# A helical minibinder against bacterial protein-L-isoaspartate O-methyltransferase

Target sequence: MTDYSQSRRKMVDNQLRTNDVTDHRILDAMEAIPRERFVPASKKAIAYIDEDLPVGPADCGRVLMKPHIFGKLVQLAEIREDHVVLVVGAGAGYSAAVLSNLAASIVALEENEDLVKSATDVLVDLGIENAVVVDGPLVKGYASEGPYDVIFVDGAVETLPSVLTDQLKPLGRLVVVEGQGGAGVARLYQKSGEAVSSRFGFNAAAGLLPGFAAAEEFVF

Starting binder sequence: MTESDREAREAADRRIGAALLERMERVGGDPRRLLEVLRREGPEIAQHPHDRIRLSRAKGALRRALR

Modelled complex:
Amino acid sequence: MTDYSQSRRKMVDNQLRTNDVTDHRILDAMEAIPRERFVPASKKAIAYIDEDLPVGPADCGRVLMKPHIFGKLVQLAEIREDHVVLVVGAGAGYSAAVLSNLAASIVALEENEDLVKSATDVLVDLGIENAVVVDGPLVKGYASEGPYDVIFVDGAVETLPSVLTDQLKPLGRLVVVEGQGGAGVARLYQKSGEAVSSRFGFNAAAGLLPGFAAAEEFVF
Amino acid sequence: MTESDREAREAADRRIGAALLERMERVGGDPRRLLEVLRREGPEIAQHPHDRIRLSRAKGALRRALR
């Protein structure tokens, strides 16, 4: 019965505001959503440190994105309250929960069956009605319920498949961390008509999502 | 993949459309009462992801109309 509200407020004050997350809707959403509900029981005491945290079955390779990178990435997306958003890589469901406070409808795509179930269960337990977790390969997006105003990629990719930007509405935005480690950058992709352009957002490291490594063509 | 996806989406459209119509008739066309019924009966109405997405969006539209 630990009260995490002070830790959550300190995350907002000391990790988000200090890292140029200034949109009050994002700050309020991240203070409202109990991040500790999205980490394994053994990790709840450190749920609010500014680090990527392992989630899901042991050694599944999935992480909850560190707060300041997540907050900046959400801010880069410029989510509006009437937006329909696709989350690629829902993981434990944290990003879907935060974005549910910002947008009209969240489709949260996850391919790990254990994570689909746990993310769905926690969203239900929190009374979140406008976010739905769906099962499918991350690299394919979720075209049957598209197009989307925003696509939020909840992790890093080495190469962004064009099928994801194809699922954007006109004027839609996609945010993603490209590259790994010290070379990683958050980028904004924006659709204008049929053309897609991108720009640098900020330097960022995030966990690589399954299926997004650029290995297949280069191992020949 | 597109034909199978289209069929699944169309099936969900029909299932959720029928469920909404049935509940709308039950509540005499009252959108506030419809929203309350959709919240209460959600798990019965929507078991597939396509169903849940449609139900989620229908509730959102009702909330906006009631403001």
């Amino acid at each position: 019965m630990t009260d995490y509200s002070q830790s959550r407020r300190k995350m907002v004050d000391n990790q988000l505001r200090t890292n140029d997350v200034t949109d009050h809707r994002i700050l309020d959403a991240m203070e409202a959503i109990p991040r500790e509900r999205f980490v394994p029981a053994s990790k709840k005491a450190i749920a609010y440190i500014d680090e990527d945290l392992p989630v899901g079955p042991a050694d599944c390779g999935r992480v909850l994105m560190k707060p300041h990178i997540f907050g900046k990435l959400v801010q880069l997306a410029e989510i509006r309250e009437d937006h329909v958003v696709l989350v690629v890589g829902a993981g434990a469901g944290y990003s879907a929960a935060v974005l549910s406070n910002l947008a009209a409808s969240i489709v949260a795509l996850e391919e790990n069956e254990d994570l689909v179930k746990s993310a769905t269960d926690v969203l239900v337990d929190l009374g979140i009605e406008n976010a739905v977790v769906v099962d499918g390969p991350l690299v394919k997006g979720y075209a049957s319920e598209g197009p989307y105003d925003v696509i939020f990629v909840d992790g890093a990719v080495e190469t962004l498949p064009s099928v994801l930007t194809d699922q954007l509405k006109p004027l839609g935005r996609l945010v993603v961390v490209e590259g790994q480690g010290g070379a990683g950058v958050a980028r904004l992709y924006q659709k204008s008509g049929e053309a897609v352009s991108s720009r640098f957002g900020f330097n960022a490291a995030a966990g690589l999502l399954p299926g997004f490594a650029a290995a297949e063509e280069f191992v020949f | 993949m597109t034909e199978s996806d289209r069929e699944a989406r169309e099936a969900a459209d029909r299932r959720i459309g029928a469920a909404l119509l049935e509940r709308m008739e039950r509540v005499g066309g009252d959108p506030r009462r419809l929203l309350e019924v959709l919240r209460r009966e959600g798990p019965e109405i929507a078991q597939h992801p396509h169903d849940r997405i449609r139900l989620s969006r229908a509730k959102g539209a009702l909330r906006r109309a009631l403001r």

The site on this methyltransferase combines nonpolar strand residues, V107 and V132, with acidic loop residues, E129 and E145. The starting binder meets it mainly through helix 3. Binder I53 lies against the valines, while H50, R54 and R57 engage target E145. Binder S56 and K59 contact target E129, joined by R39 from helix 2. Throughout, positions up to 67 are the binder's and higher numbers are the target's.

All structures and outcomes here are computed, so every statement about binding is a prediction rather than a measurement.

## D5T+R39M+R57K

This variant ranks far lower than the starting design and has no reliable pose. Originally, D5 rests against target S144, R39 forms a salt bridge with E129, and R57 links S105 to E145. Methionine cannot pair charges, and lysine lacks arginine's broad hydrogen-bonding head. Either could matter, but their effects are not separated.

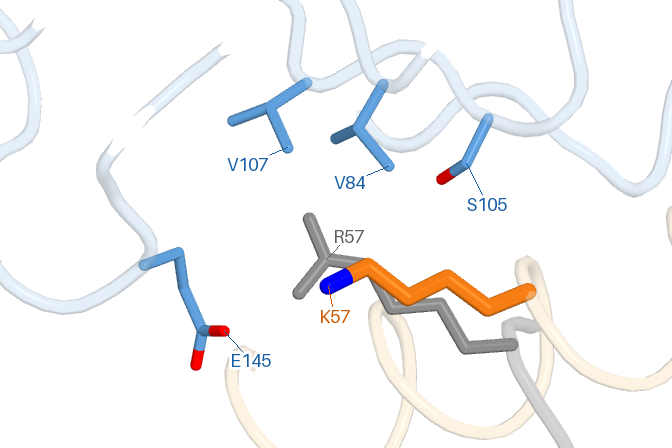
R57K near target V84, S105, V107 and E145, with the old side chain gray, the new one orange and target residues blue. These views use one predicted model apiece and draw its polar contacts as dashes; some don't hold up in repeat predictions, and the text doesn't count them.

## R39H+R57T

Predicted binding is much weaker, and the model cannot place the binder with confidence. The arginines that paired with target E129 and E145 give way to shorter, largely uncharged residues, which probably loosens the hold on both acidic loops.

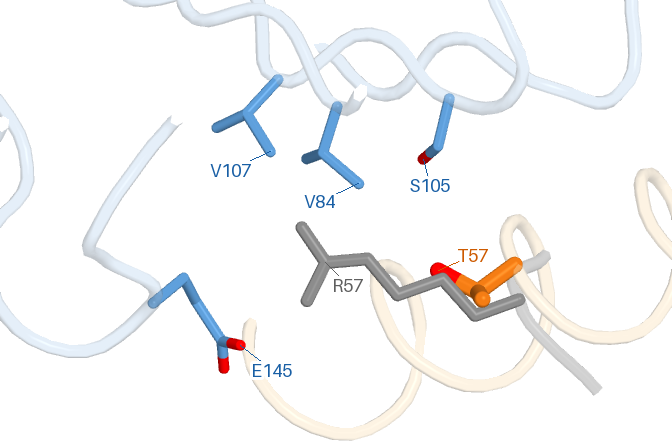
R57T beside target V84, S105, V107 and E145.

## Q47E+H50K+R52H+K59Y

These substitutions are predicted to diminish binding sharply, leaving no dependable pose. Loop residue Q47 has no steady contact to lose. On helix 3, however, H50 hydrogen-bonds to target E145, R52 lies against V132, and K59 pairs with E129. Disturbing so much of that face together may explain the result.

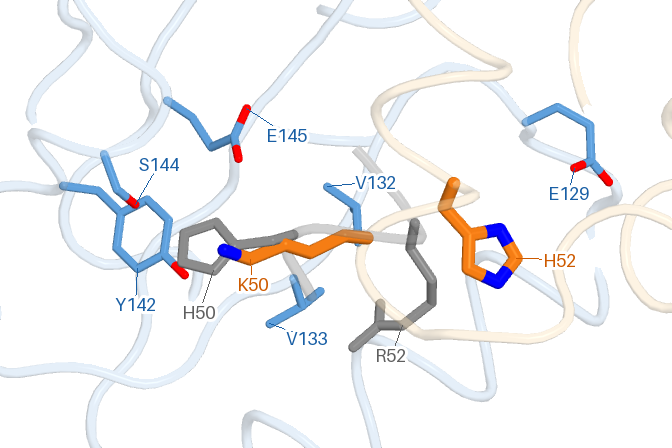
H50K and R52H with target E129, V132, V133, Y142, S144 and E145.

## R39K+R52H

The variant is less likely to bind, by the model. H52 preserves the contact with target V132. K39 still touches E129 but loses arginine's salt bridge, and the bridge from binder K59 disappears too. Conserving charge need not conserve pairing geometry, although H52 may share responsibility for the decline.

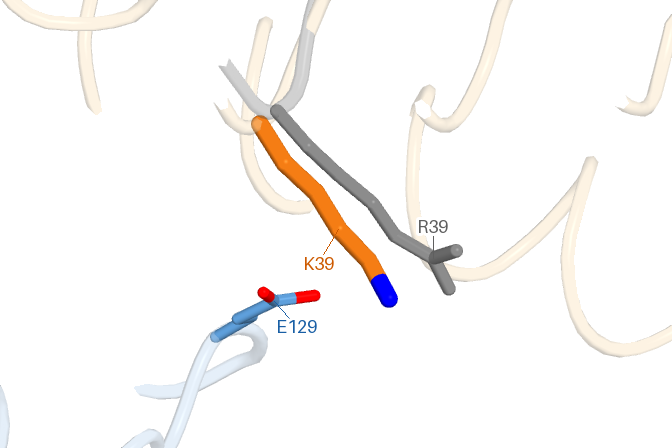
R39K next to target E129.

## G17A+R39D

This pair ranks lower than the starting design. Position 17 in helix 1 makes no steady contact before or after. D39 gives up arginine's contact with target E129, as expected of like charges. Binder R57 gains packing and R64 reaches the backbone of target D82, but the hydrogen bonds from S56 to E129 and from R57 to S105 are lost. The gains apparently do not compensate.

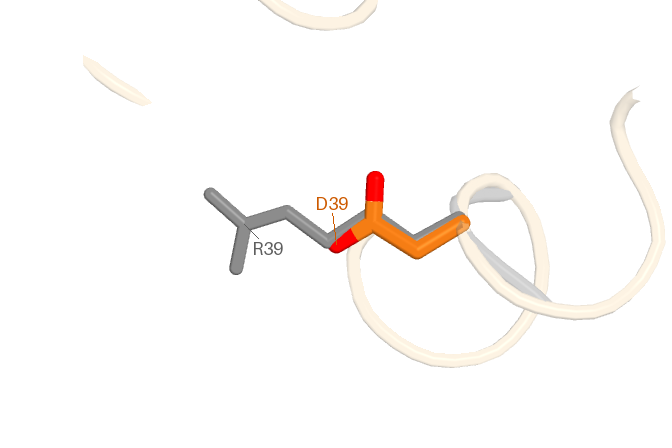
R39D, with the old binder laid onto the new pose and no target residue close enough to draw.

## P49Y+R63Y

Predicted binding is far weaker, with no trustworthy pose. Both helix 3 positions are peripheral: P49 grazes target V134 and Y142, and R63 grazes E129. Such light contacts do not explain so large a loss, though the aromatic rings may be hard to accommodate.

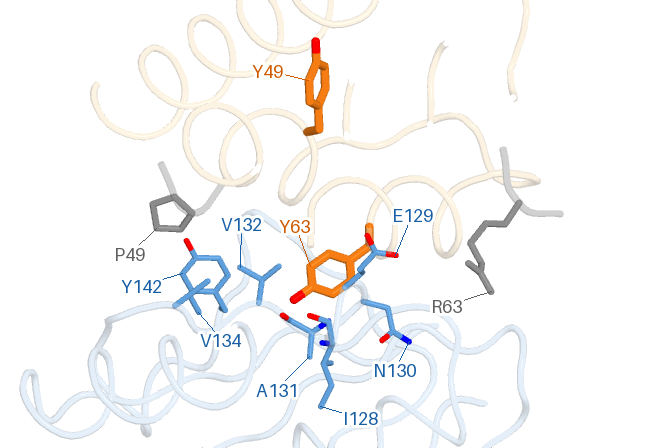
R63Y and P49Y laid onto the earlier pose, near target residues including E129, V134 and Y142.

## R39F+I53K+R57P

The model finds this variant much less likely to bind and gives it no convincing placement. I53 ordinarily nestles against target V107, V132 and E145, where lysine would bring charge into a partly nonpolar patch. R39F and R57P remove partners of the target glutamates, and proline may also distort helix 3. Any of these could contribute.

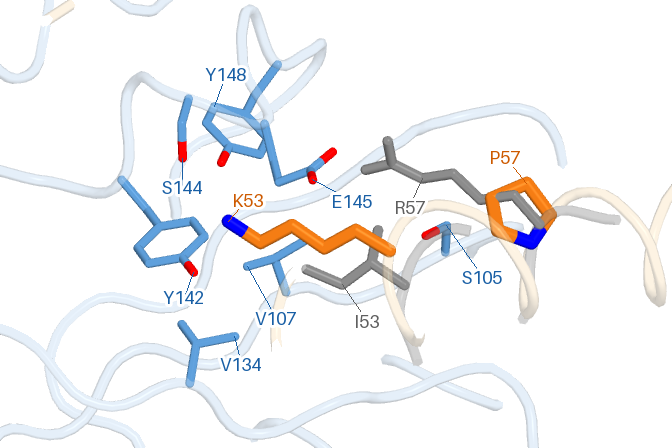
I53K and R57P laid onto the earlier pose, among target residues including S105, V107, Y142 and E145.

## H50K+R52H+G60R

This combination ranks far lower, and its pose is uncertain. It replaces the histidine bonded to target E145 and the arginine against V132, and puts a long side chain where glycine had no steady contact. R52H retained its packing in R39K+R52H, which casts suspicion on H50K or G60R without isolating either.

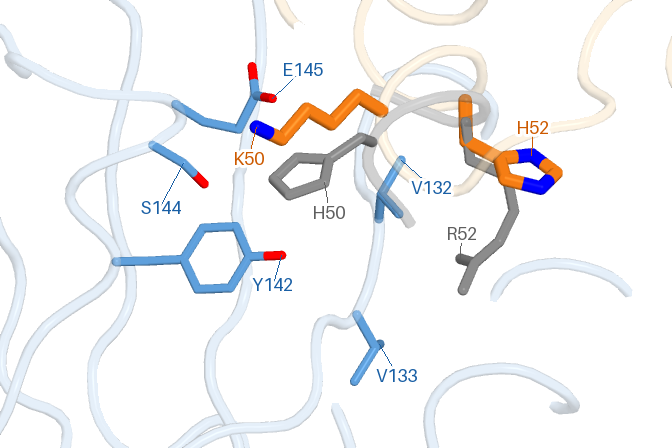
H50K and R52H beside target V132, V133, Y142, S144 and E145.

## H48N+G60S

Together these substitutions are predicted to boost binding, and both enter the running best. Loop position 48 has no steady target contact in either form. On helix 3, S60 now brushes target A104 and N130. A small polar side chain may suit this loop surface while making the helix less flexible than glycine does, but the faint contacts cannot settle which substitution matters.

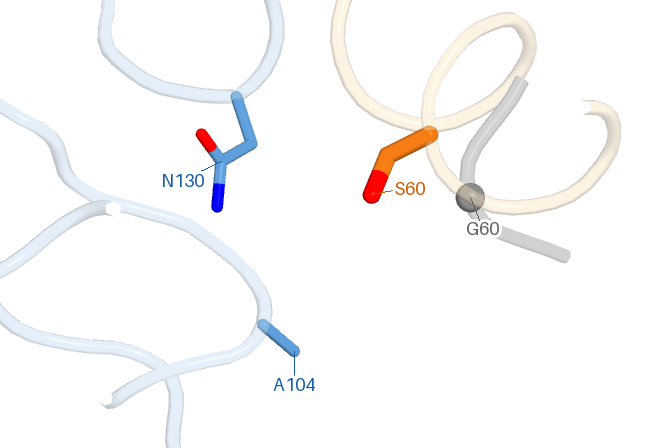
G60S near target A104 and N130.

## R9E+P49G+R63D

Predicted binding is weaker than for the new running best. There, R9 on helix 1 rests against target S144, and R63 forms a salt bridge with E129. In the variant the pose shifts: D63 makes no steady contact, R39 also lets go of E129, and position 49 skims A131 and V132 instead of V134 and Y142. E9 hydrogen-bonds to Y142 and S144 but sits close to negatively charged E145. Poorer charge matching plausibly outweighs the added bonds.

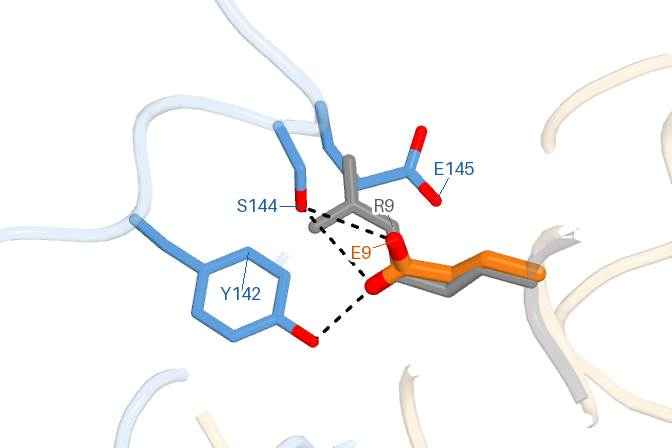
R9E with target Y142, S144 and E145, the old binder laid onto the new pose.

## D5E+K59R

The variant ranks lower than the running best. On helix 1, E5 touches target S144 more lightly than D5 does. R59 keeps the salt bridge with E129 and trades lysine's packing for a hydrogen bond to that residue's backbone, while R57 gains one to the backbone of E145. These contacts do not readily explain the decline.

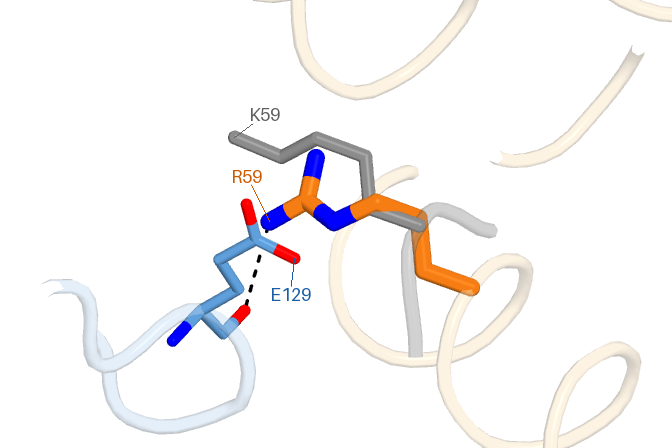
K59R beside target E129.

## R54Y+S56Q+R63H

A large loss of binding is predicted, and no reliable pose emerges. The substitutions remove helix 3 arginines that pair with target E145 and E129. They also lengthen the serine that hydrogen-bonds to the E129 backbone, where glutamine may not fit.

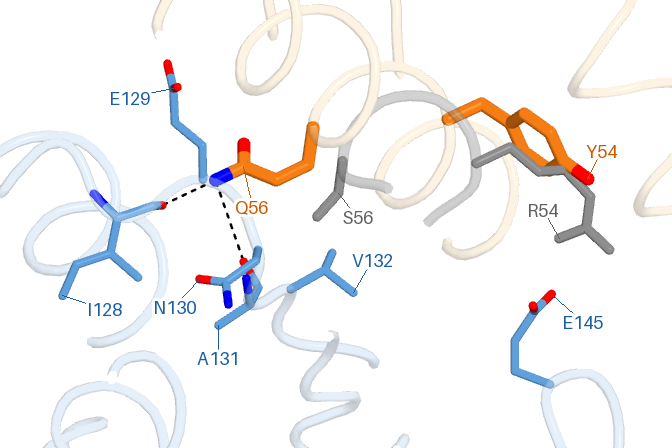
S56Q and R54Y with target I128, E129, N130, A131, V132 and E145.

## H50V+R54H+S60Y+R63Y

By the model, this variant is far less likely to bind and lacks a well-defined placement. Valine cannot reproduce the hydrogen bond from H50 to target E145, and histidine and tyrosine are poor replacements for the arginines paired with E145 and E129. Y60 might also crowd A104 and N130, which serine only brushes.

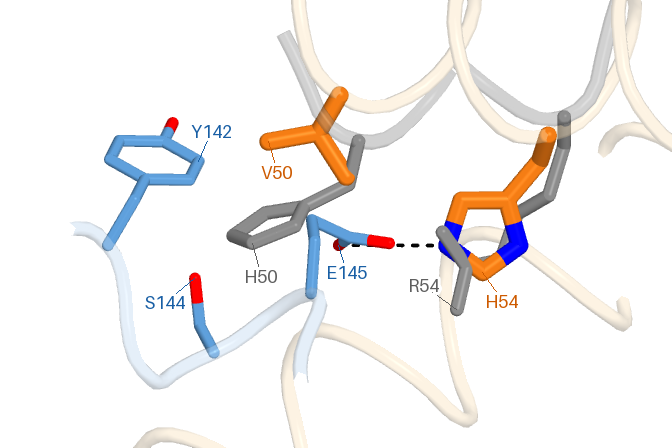
H50V and R54H near target Y142, S144 and E145.

## D13E+R54Q+K59M

Predicted binding is stronger, and all three substitutions are carried forward. Position 13 in helix 1 remains without steady contact. Q54 exchanges a salt bridge with target E145 for a hydrogen bond, and M59 gives up lysine's bridge and only grazes E129. Meanwhile, binder R9 gains packing and a salt bridge with E145, and R57 bonds to its backbone. The charges at 54 and 59 thus seem dispensable when other basic residues can serve the glutamates.

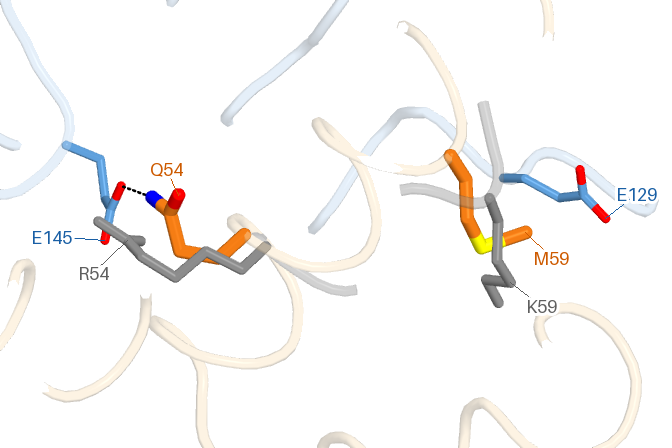
R54Q and K59M with target E129 and E145.

## D5E+L21A+E25R+D51E

This variant ranks higher and becomes the running best. E5 eases away from target S144, while positions 21 and 25 in helix 1 and 51 in helix 3 have no steady contact before or after. Binder R9 loses its contacts with E145 and G146. These changes do not account for the gain, which might come from helix stability or positioning. D5E also appears in a lower-ranking variant, so it cannot be credited alone.

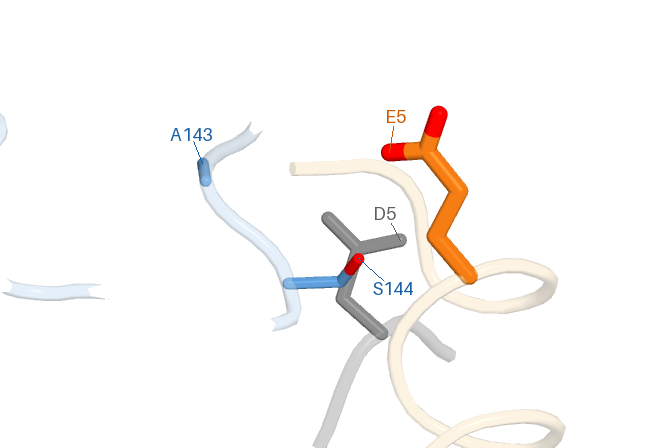
D5E beside target A143 and S144.

## The resulting design

The overall best carries D5E+D13E+L21A+E25R+H48N+D51E+R54Q+K59M+G60S and ranks far higher than the start, with a confidently predicted interface.

Final sequence: MTESEREAREAAERRIGAALAERMRRVGGDPRRLLEVLRREGPEIAQNPHERIQLSRAMSALRRALR

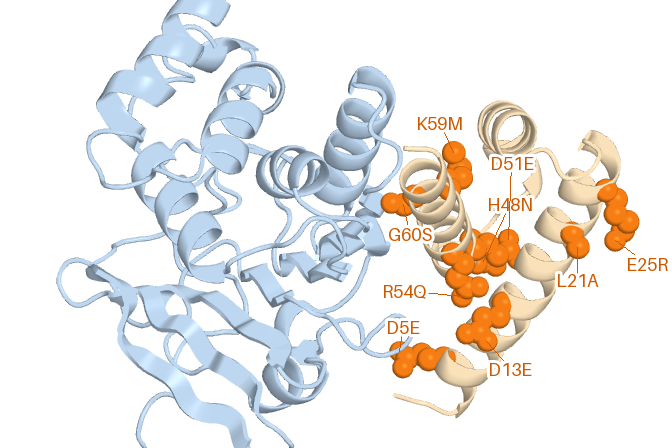
The whole final complex, with the target pale blue, the binder pale orange and side chains that differ from the start as orange spheres.

## What this target wants from a binder

The predictions favor a helix with a nonpolar center and polar partners for the surrounding loops. In the final model, binder I53 lies against target V107, V132, Y142 and E145, flanked by H50 on Y142 and R52 on V132. R57 pairs with E145, supported by hydrogen bonds from H50 and Q54, while R39 and R63 pair with E129. The small side chains of S56 and S60 suit close approaches to the backbones of E129 and A104. At the edges, binder M1 and R9 meet the S144 loop, and R64 and R67 meet the loop bearing E81 and D82.

The predictions favor keeping arginine at 39, 52, 57 and 63, histidine at 50, isoleucine at 53 and serine at 56. Every variant replacing one of them ranks lower, though always with other substitutions present. Positions 54 and 59 can be neutral, as glutamine and methionine. With the same caution about combined changes, the model disfavors acidic residues facing E129 or E145, tyrosines added along helix 3, and a charge at 53 or proline at 57.